Mutating a nanobody against a Rhodobacterales cAMP-binding protein

Target sequence: MAVFFNFKAGQTIYKASTMPDGAYIVHSGEVDLVSPGHMHLTTLHAGEIFGEIGQLLDERRTVNAIARTDCILTHVSSAVLTQKMEKVDPAIKGIIRALATRLTEANSTNEKIWSELQMYKSLT

Starting nanobody: QVQLVESGGGLVRTGGSLRLSCAASGSILSLNLVKWYRQAPGLQREWIATILPDGTAGYASSVEGRFTGSRENEETVYLYLNNLEPEDTAVYYCEVYDSLSRKSYWGQGTQVTVSS

Computed backbone of the complex, before any changes:
């Protein structure tokens, strides 16, 4: 049975550096992904999955997730994700892990650049 | 080109059952959430069920316990309608959102009519 969670606009779904308990799929509404330093990364719409990177890498959440609008989410448990990953061809699994790692590194690099830009804007 | 085709609607007496289907070629149904809606004349379209890629499902309270969604193959999703009542009379639609194209695809609808 699918489990639905309701969030109001502005409500935090999860914070960076917390331990994942699975991933989420947007059922309705919109979700913002925000870097640990509060840079906006992307807005997700109905049908899109998020929270998967930390789960796939067996690591803490890499970003904050915040309801942009009132939204309904459905949850995919850690157990289900682990079972599905065990069935994936090892070469494909390696590609997925490599892409997740590169995305995490790209987000970190973008935040460093964005943070430096914010500093210059505060001096002018 | 994505085309969803609903079928299985019809006329049934109160307490009856129907099986609706939503079909599309390829993997668009198996990879994505599939939602069922219905629209009675003069009313807004109402969400009634969602079937996840893994086959688990969630339901609106108005139909929970009476309607059951299932995935039986890659190209078809079913909605079993049981213990039908006259207020279940509506056109039933399936919808899939493809996150790659960022587009929703809808079927043409299938009419369900429940007589007393």
């Amino acid at each position: 049975m699918a489990v639905f969670f309701n969030f109001k606009a502005g409500q935090t779904i999860y914070k960076a550096s917390t331990m994942p308990d699975g991933a989420y799929i947007v059922h309705s509404g919109e979700v913002d992904l925000v870097s640990p330093g509060h840079m906006h990364l992307t807005t997700l719409h109905a049908g899109e999955i998020f929270g998967e990177i930390g789960q796939l890498l067996d690591e803490r959440r890499t970003v904050n997730a915040i309801a942009r609008t009132d939204c309904i989410l459905t949850h995919v448990s850690s157990a289900v994700l682990t079972q599905k990953m065990e069935k994936v061809d090892p070469a494909i699994k390696g590609i997925i892990r490599a892409l997740a790692t590169r995305l995490t590194e790209a987000n970190s690099t973008n935040e460093k650049i964005w943070s430096e830009l914010q500093m210059y804007k505060s001096l002018t | 080109q994505v085309q969803l085709v609903e079928s299985g609607g019809g006329l049934v007496r109160t307490g009856g059952s129907l099986r609706l289907s939503c079909a599309a070629s390829g993997s668009i149904l198996s990879l994505n959430l599939v939602k069922w809606y219905r629209q009675a004349p003069g009313l807004q379209r109402e969400w009634i069920a969602t079937i996840l890629p893994d086959g688990t499902a969630g339901y609106a309270s108005s139909v929970e316990g009476r309607f059951t969604g299932s995935r039986e193959n890659e190209e078809t999703v079913y909605l079993y309608l049981n213990n039908l009542e006259p207020e279940d009379t509506a056109v039933y639609y399936c919808e899939v959102y493809d996150s790659l194209s960022r587009k929703s695809y809808w079927g043409q609808g299938t009419q369900v009519t429940v007589s007393s």

The site on the cAMP-binding protein took in its N-terminal residues M1, A2 and F4, strand residues I25–S28, T42–L44, G47, E48 and T74, loop residues H45 and A46, and K84 on a helix. Numbering was sequential along each chain rather than by an antibody scheme. Every structure and binding outcome here was predicted, and none was measured. All mutations were in the nanobody, and each trial was compared with the template, the best design up to that point.

Trial 1 made T56→V/G58→V in CDR2, where T56 grazed target M1 and G58 grazed target A2 and F4. The variant ranked lower and could not be placed confidently on the target. Branched valines may have crowded the target's N-terminus, though the blame could not be divided between them.

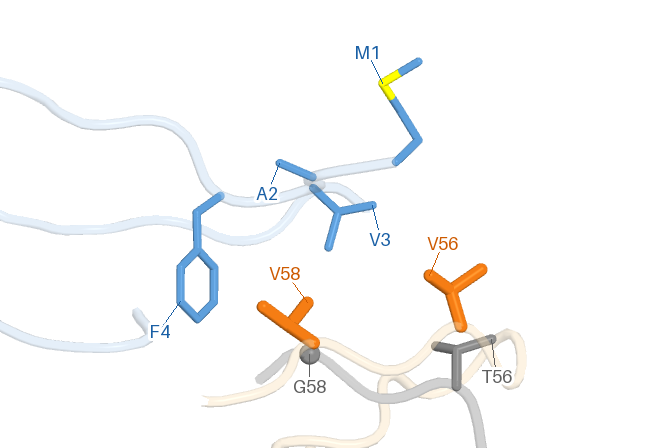
T56→V/G58→V near target M1, A2, V3 and F4, with old side chains gray, new ones orange and target residues blue. Dashes in these pictures mark polar contacts in a single prediction; the text follows the consensus of the predictions, so the two can differ.

Trial 2 was A57→P, at a CDR2 residue whose backbone hydrogen-bonded to the backbone of target A2. Predicted binding was improved. The bond survived, while the nanobody's T56 now packed on target A2 and its Y59 on target M1. Proline can still accept a hydrogen bond through its carbonyl, and its ring probably held this stretch in a shape suited to the target. The mutation joined the template.

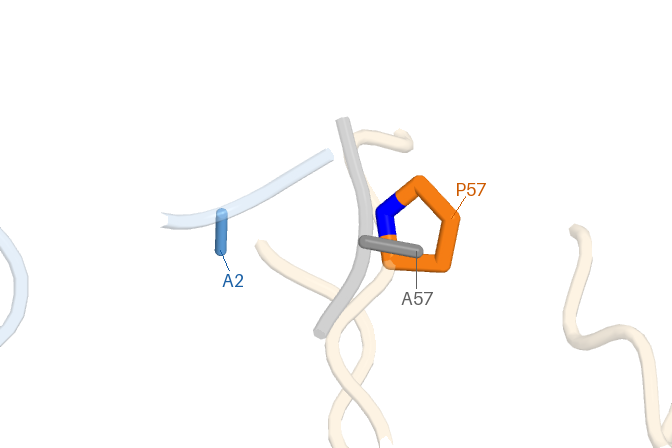
A57→P beside target A2.

Trial 3 combined L33→Y/K35→L in CDR1. L33 had started out against target I25 and G47, while K35 lay on target H27 and hydrogen-bonded to its backbone. The pair ranked far lower, with no reliable pose. Leucine cannot supply the lysine's side-chain hydrogen bond, and tyrosine may have been too bulky. Either could have been responsible.

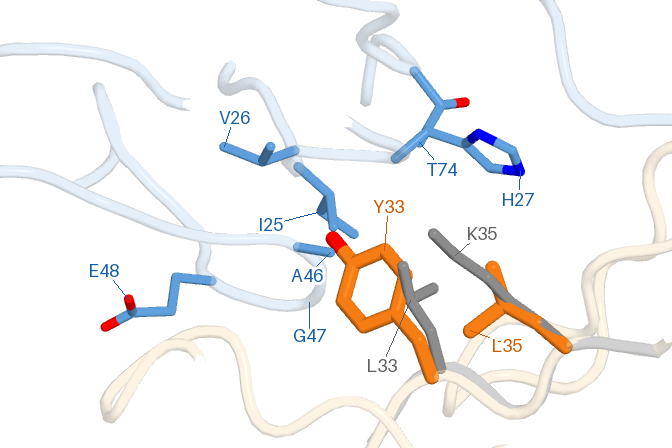
L33→Y/K35→L laid onto the earlier pose, near target I25, H27, A46 and G47.

Trial 4 was R102→V in CDR3. The arginine had formed a salt bridge with target E48 in the starting design, but in the template it only brushed target T42, T43 and E48. Predicted binding was greatly reduced, and the placement became uncertain. Such light contacts hardly explained the loss, though a long, positive side chain near E48 may have mattered more than one pose showed.

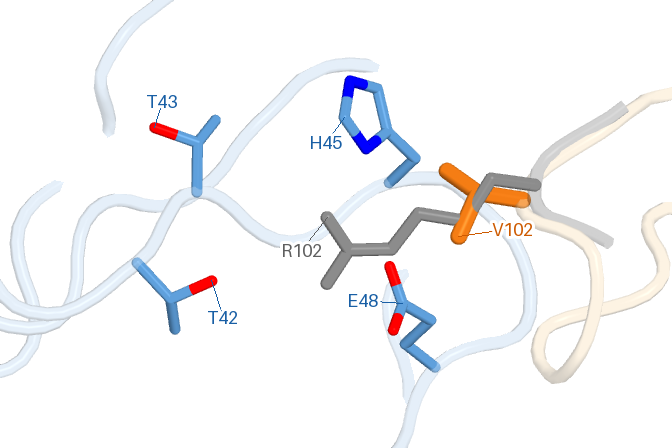
R102→V laid onto the earlier pose, near target T42, T43, H45 and E48.

Trial 5 tested D54→F, at a CDR2 aspartate that packed on target K84 and formed a salt bridge with it. This design ranked lower. The phenylalanine lay against target V76, V80, L81 and K84, but nanobody L33 lost target I25 and nanobody Y59 lost target M1. The new hydrophobic contact apparently did not repay the loss of the charge pair and the packing elsewhere.

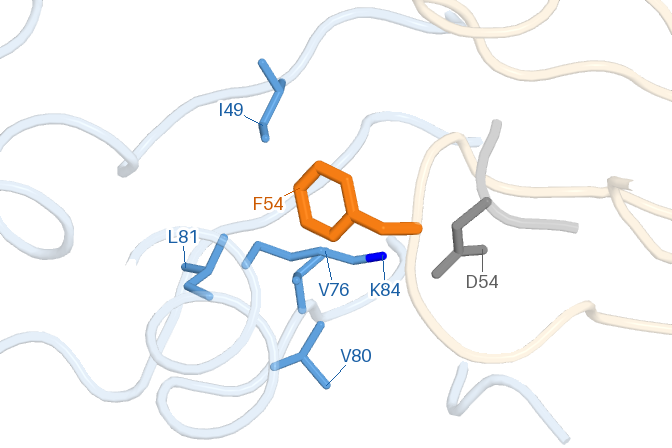
D54→F among target V76, V80, L81 and K84.

In trial 6, L52→F replaced a CDR2 leucine that rested on target T74. The result ranked higher. Phenylalanine kept that contact and reached target A2, F4 and I25, although nanobody L33 no longer packed on I25. The broad ring seemed to cover this largely nonpolar patch better than leucine had. F52 was carried forward alongside P57.

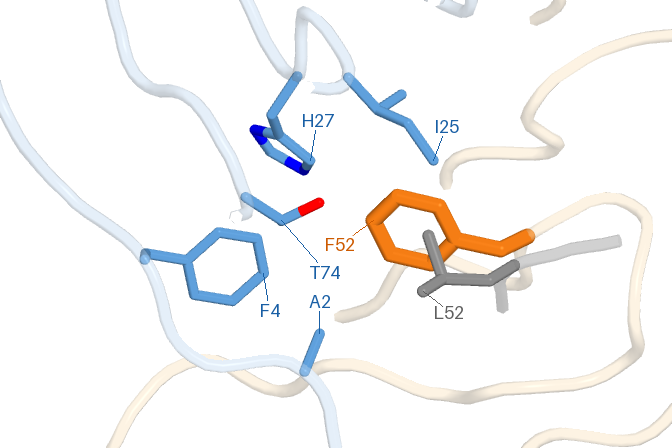
L52→F among target A2, F4, I25, H27 and T74.

Trial 7 made L33→M, with the leucine now sitting against target H27, A46 and G47. Predicted binding was essentially unchanged. Methionine touched the same residues, and nanobody E64 picked up target M1. A flexible hydrophobic side chain of similar size appeared to do the same job, and the template kept L33.

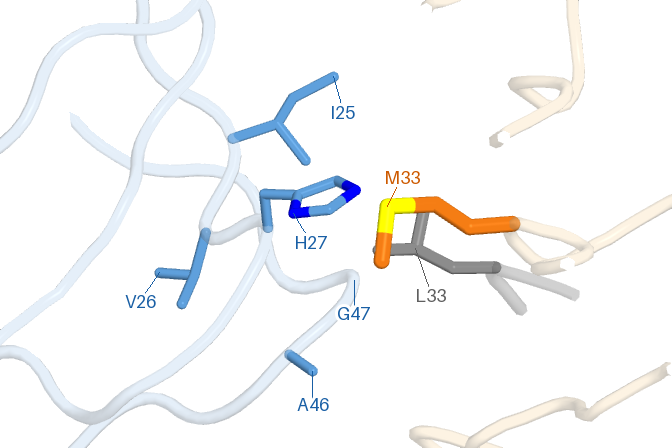
L33→M near target H27, A46 and G47.

Trial 8 was G58→E, at the glycine lying lightly against target A2 and F4. It ranked far lower and yielded no trustworthy complex. As with the valine of trial 1, there may have been little room for a side chain, and a charge would also be poorly accommodated against these nonpolar residues.

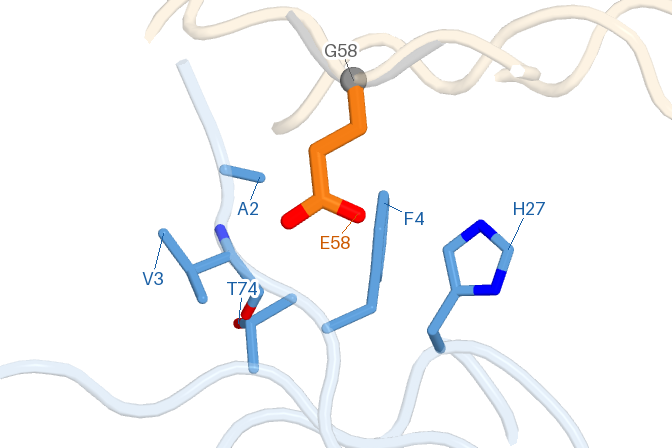
G58→E laid onto the earlier pose, near target A2, V3, F4 and H27.

Trial 9 introduced T50→I in CDR2, where the threonine packed on target H27 and hydrogen-bonded to it. Predicted binding fell sharply, and no dependable pose emerged. Isoleucine keeps threonine's branching but is larger and has no hydroxyl, which suggested that the histidine needed a small polar partner here.

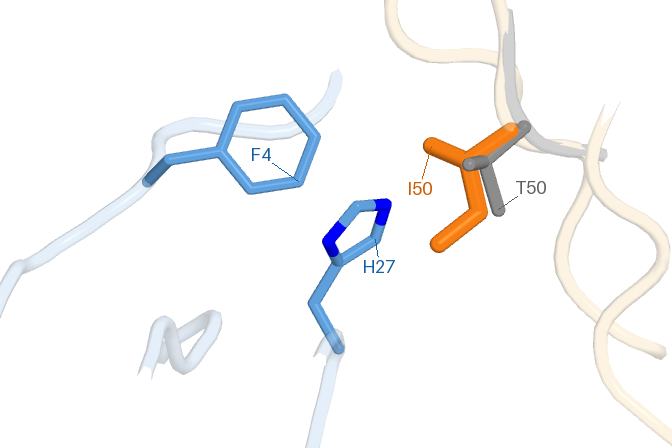
T50→I laid onto the earlier pose, near target F4 and H27.

Trial 10 made F52→S, removing the ring that covered target A2, F4, I25 and T74. The ranking stayed about level, but the pose shifted, and the serine only skimmed target V3. Nanobody S30 now hydrogen-bonded to target K84, and nanobody L31 packed on target L81 and K84. Lost were the L33 contact with target G47, the D54 salt bridge to target K84 and the T56 contact with target M1. The different arrangement seemed to compensate, so the ring was not indispensable. The template retained F52.

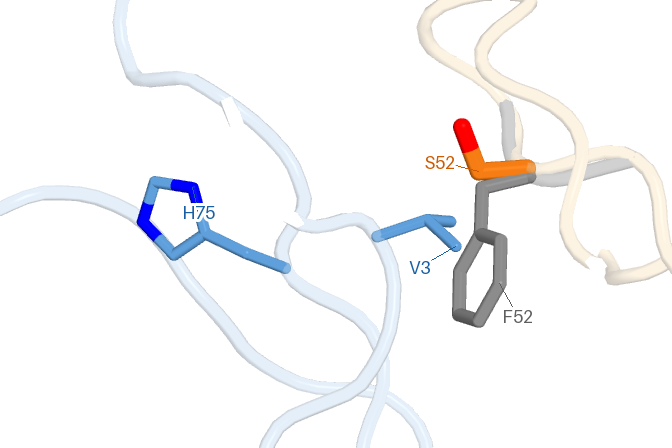
F52→S with the old binder laid onto the new pose, near target V3 and H75.

Trial 11 was S99→V, at a CDR3 serine that packed on target E48. Predicted binding was much reduced, leaving the pose in doubt. A branched, nonpolar side chain may have crowded the glutamate or shielded its charge from water.

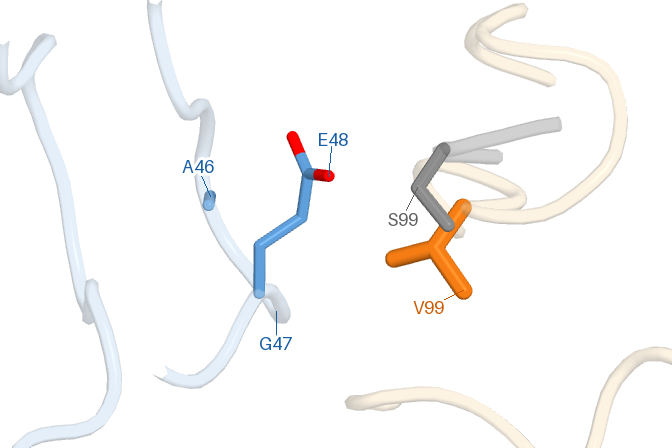
S99→V near target A46, G47 and E48.

Trial 12 paired G58→F/R102→Q. G58 was in slight contact with target A2 and F4, and R102 with target T42 and T43. The variant ranked far lower and had no well-defined pose. Both positions had already fared poorly with other substitutions, so added bulk at 58, lost charge at 102, or both could have been the cause.

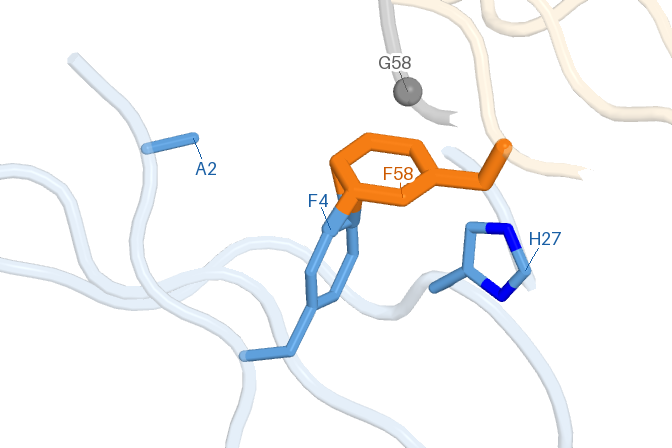
G58→F near target A2, F4 and H27.

Trial 13 made P57→F, at the proline whose backbone hydrogen-bonded to target A2. A large drop in predicted binding followed. The bond remained and nanobody E64 gained target M1, but nanobody T56 came away from target M1 and A2. This fitted the idea that proline helped by shaping the backbone and positioning its neighbours.

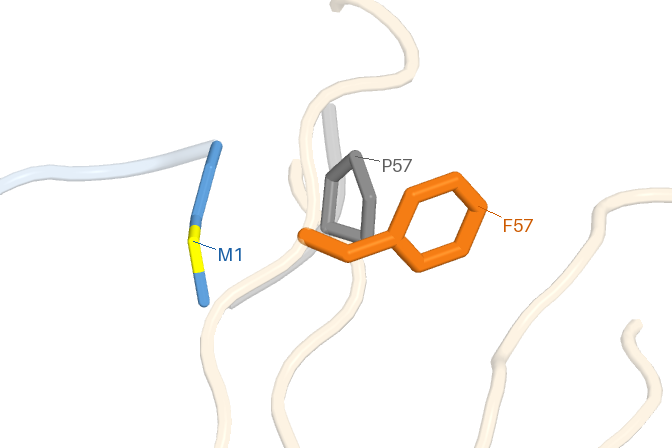
P57→F beside target M1.

Trial 14 tested L33→F, again at the leucine against target H27, A46 and G47. It ranked far below the template. The ring packed on target I25, H27 and G47 but not A46, and nanobody F52 lost I25. Nanobody R102 gained a hydrogen bond to the backbone of target T43 and a salt bridge to target E48, yet these did not rescue the design. The rings at 33 and 52 may have competed for space, though the contacts did not fully explain so large a fall.

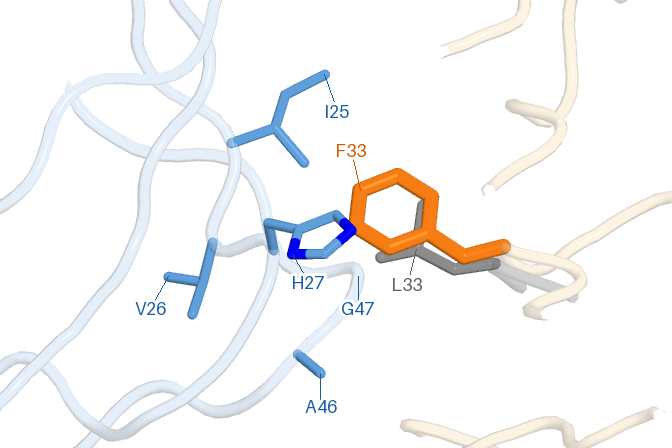
L33→F among target I25, H27, A46 and G47.

Trial 15 combined L33→M/Y97→P. L33 touched target H27, A46 and G47, while Y97 in CDR3 packed on target H45 and A46 and hydrogen-bonded to H45. Predicted binding was improved. M33 lay on target H27 and A46, and P97 kept only A46. Nanobody R102 now hydrogen-bonded to target T42 and the backbone of T43, and packed on target E48. Since L33→M alone had been neutral, the gain probably depended on the proline, alone or together with methionine, perhaps by reshaping CDR3 to seat the arginine. Both mutations entered the template.

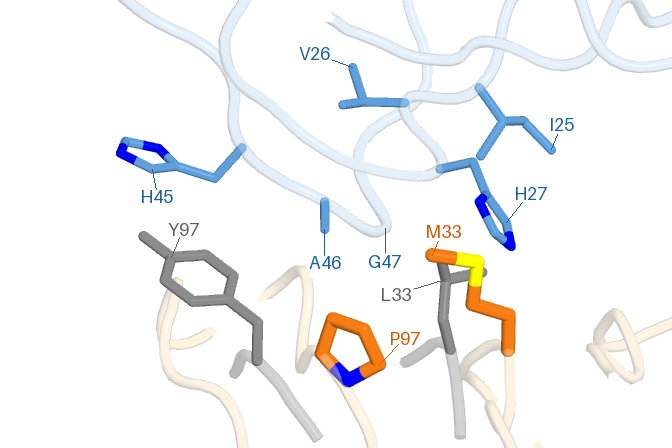
L33→M/Y97→P near target H27, H45, A46 and G47.

Trial 16 was M33→F, replacing the methionine on target H27 and A46. The design ranked far lower and could not be positioned with confidence. Together with trials 3 and 14, this suggested that an aromatic ring was too broad or rigid for the space.

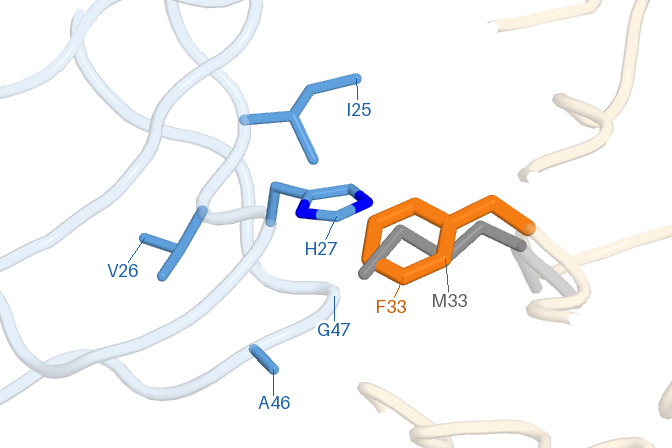
M33→F near target I25, H27, A46 and G47.

Trial 17 made S101→T, at a CDR3 residue with no persistent target contact. Predicted binding was about the same. Threonine also stayed clear of the target, so its extra methyl group presumably had little to affect. The template kept the serine.

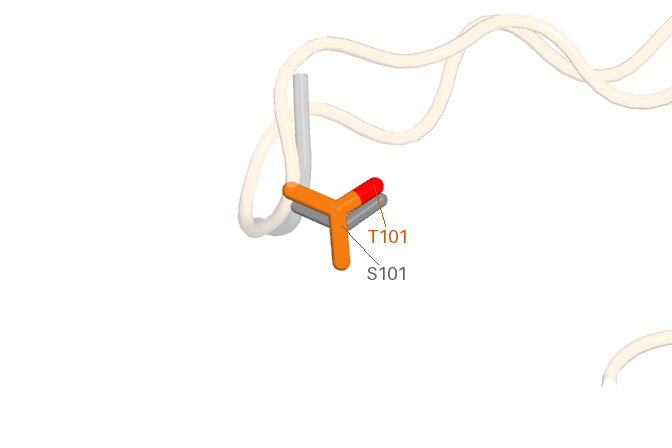
S101→T, with no target residue close enough to be drawn.

Trial 18 was Y59→S, at a CDR2 tyrosine that packed on target M1. The variant ranked about level with the template. Serine only grazed target M1 and F4, suggesting that the ring's contact with the chain end contributed little. Y59 was retained.

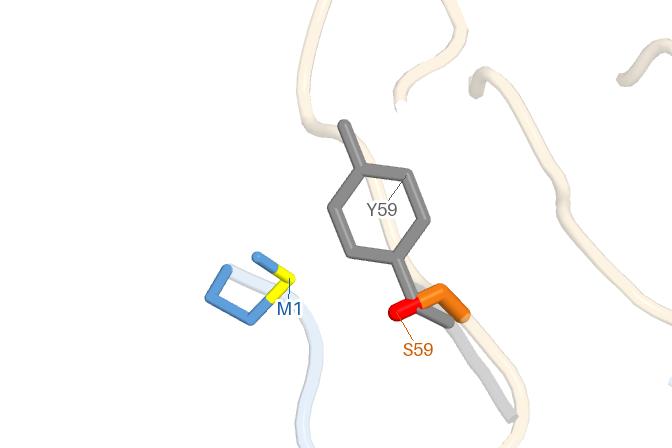
Y59→S beside target M1.

The best design overall was that of trial 15, carrying L33→M/L52→F/A57→P/Y97→P. It ranked far higher than the starting nanobody, and its interface was predicted with confidence.

Final nanobody: QVQLVESGGGLVRTGGSLRLSCAASGSILSLNMVKWYRQAPGLQREWIATIFPDGTPGYASSVEGRFTGSRENEETVYLYLNNLEPEDTAVYYCEVPDSLSRKSYWGQGTQVTVSS

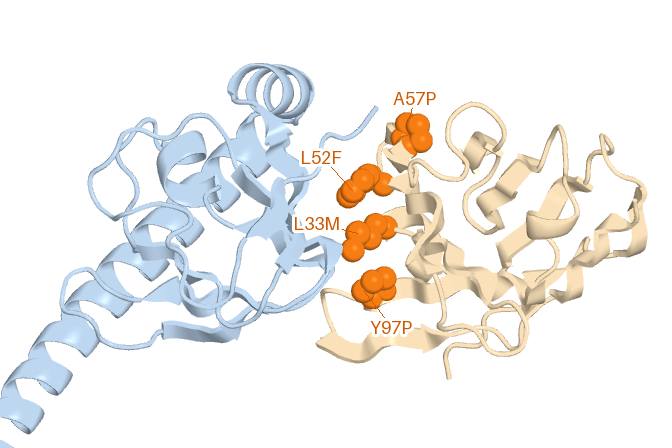
The final complex, with the target pale blue, the nanobody pale orange and the side chains that differ from the start shown as orange spheres.

Around target H27, the predictions favored packing combined with hydrogen bonds, supplied by the nanobody's K35, T50 and framework W47, with leucine or methionine at 33 alongside. Along the target's N-terminus they favored proline at nanobody position 57, bonded through its backbone to target A2, and glycine at 58. Phenylalanine at 52 covered target A2, F4, I25 and T74, although serine did about as well in a shifted pose. Near target T42, T43, A46 and E48, the preferred nanobody residues were a small polar S99, a positive R102 and P97, the last tested only with M33. Target K84 was better matched by aspartate than by phenylalanine at 54.

Nanobody positions 59 and 101 tolerated the changes tried. The predictions argued against aromatic rings at 33 or 57, added side chains at 58, and nonpolar replacements for T50, D54, S99 or R102.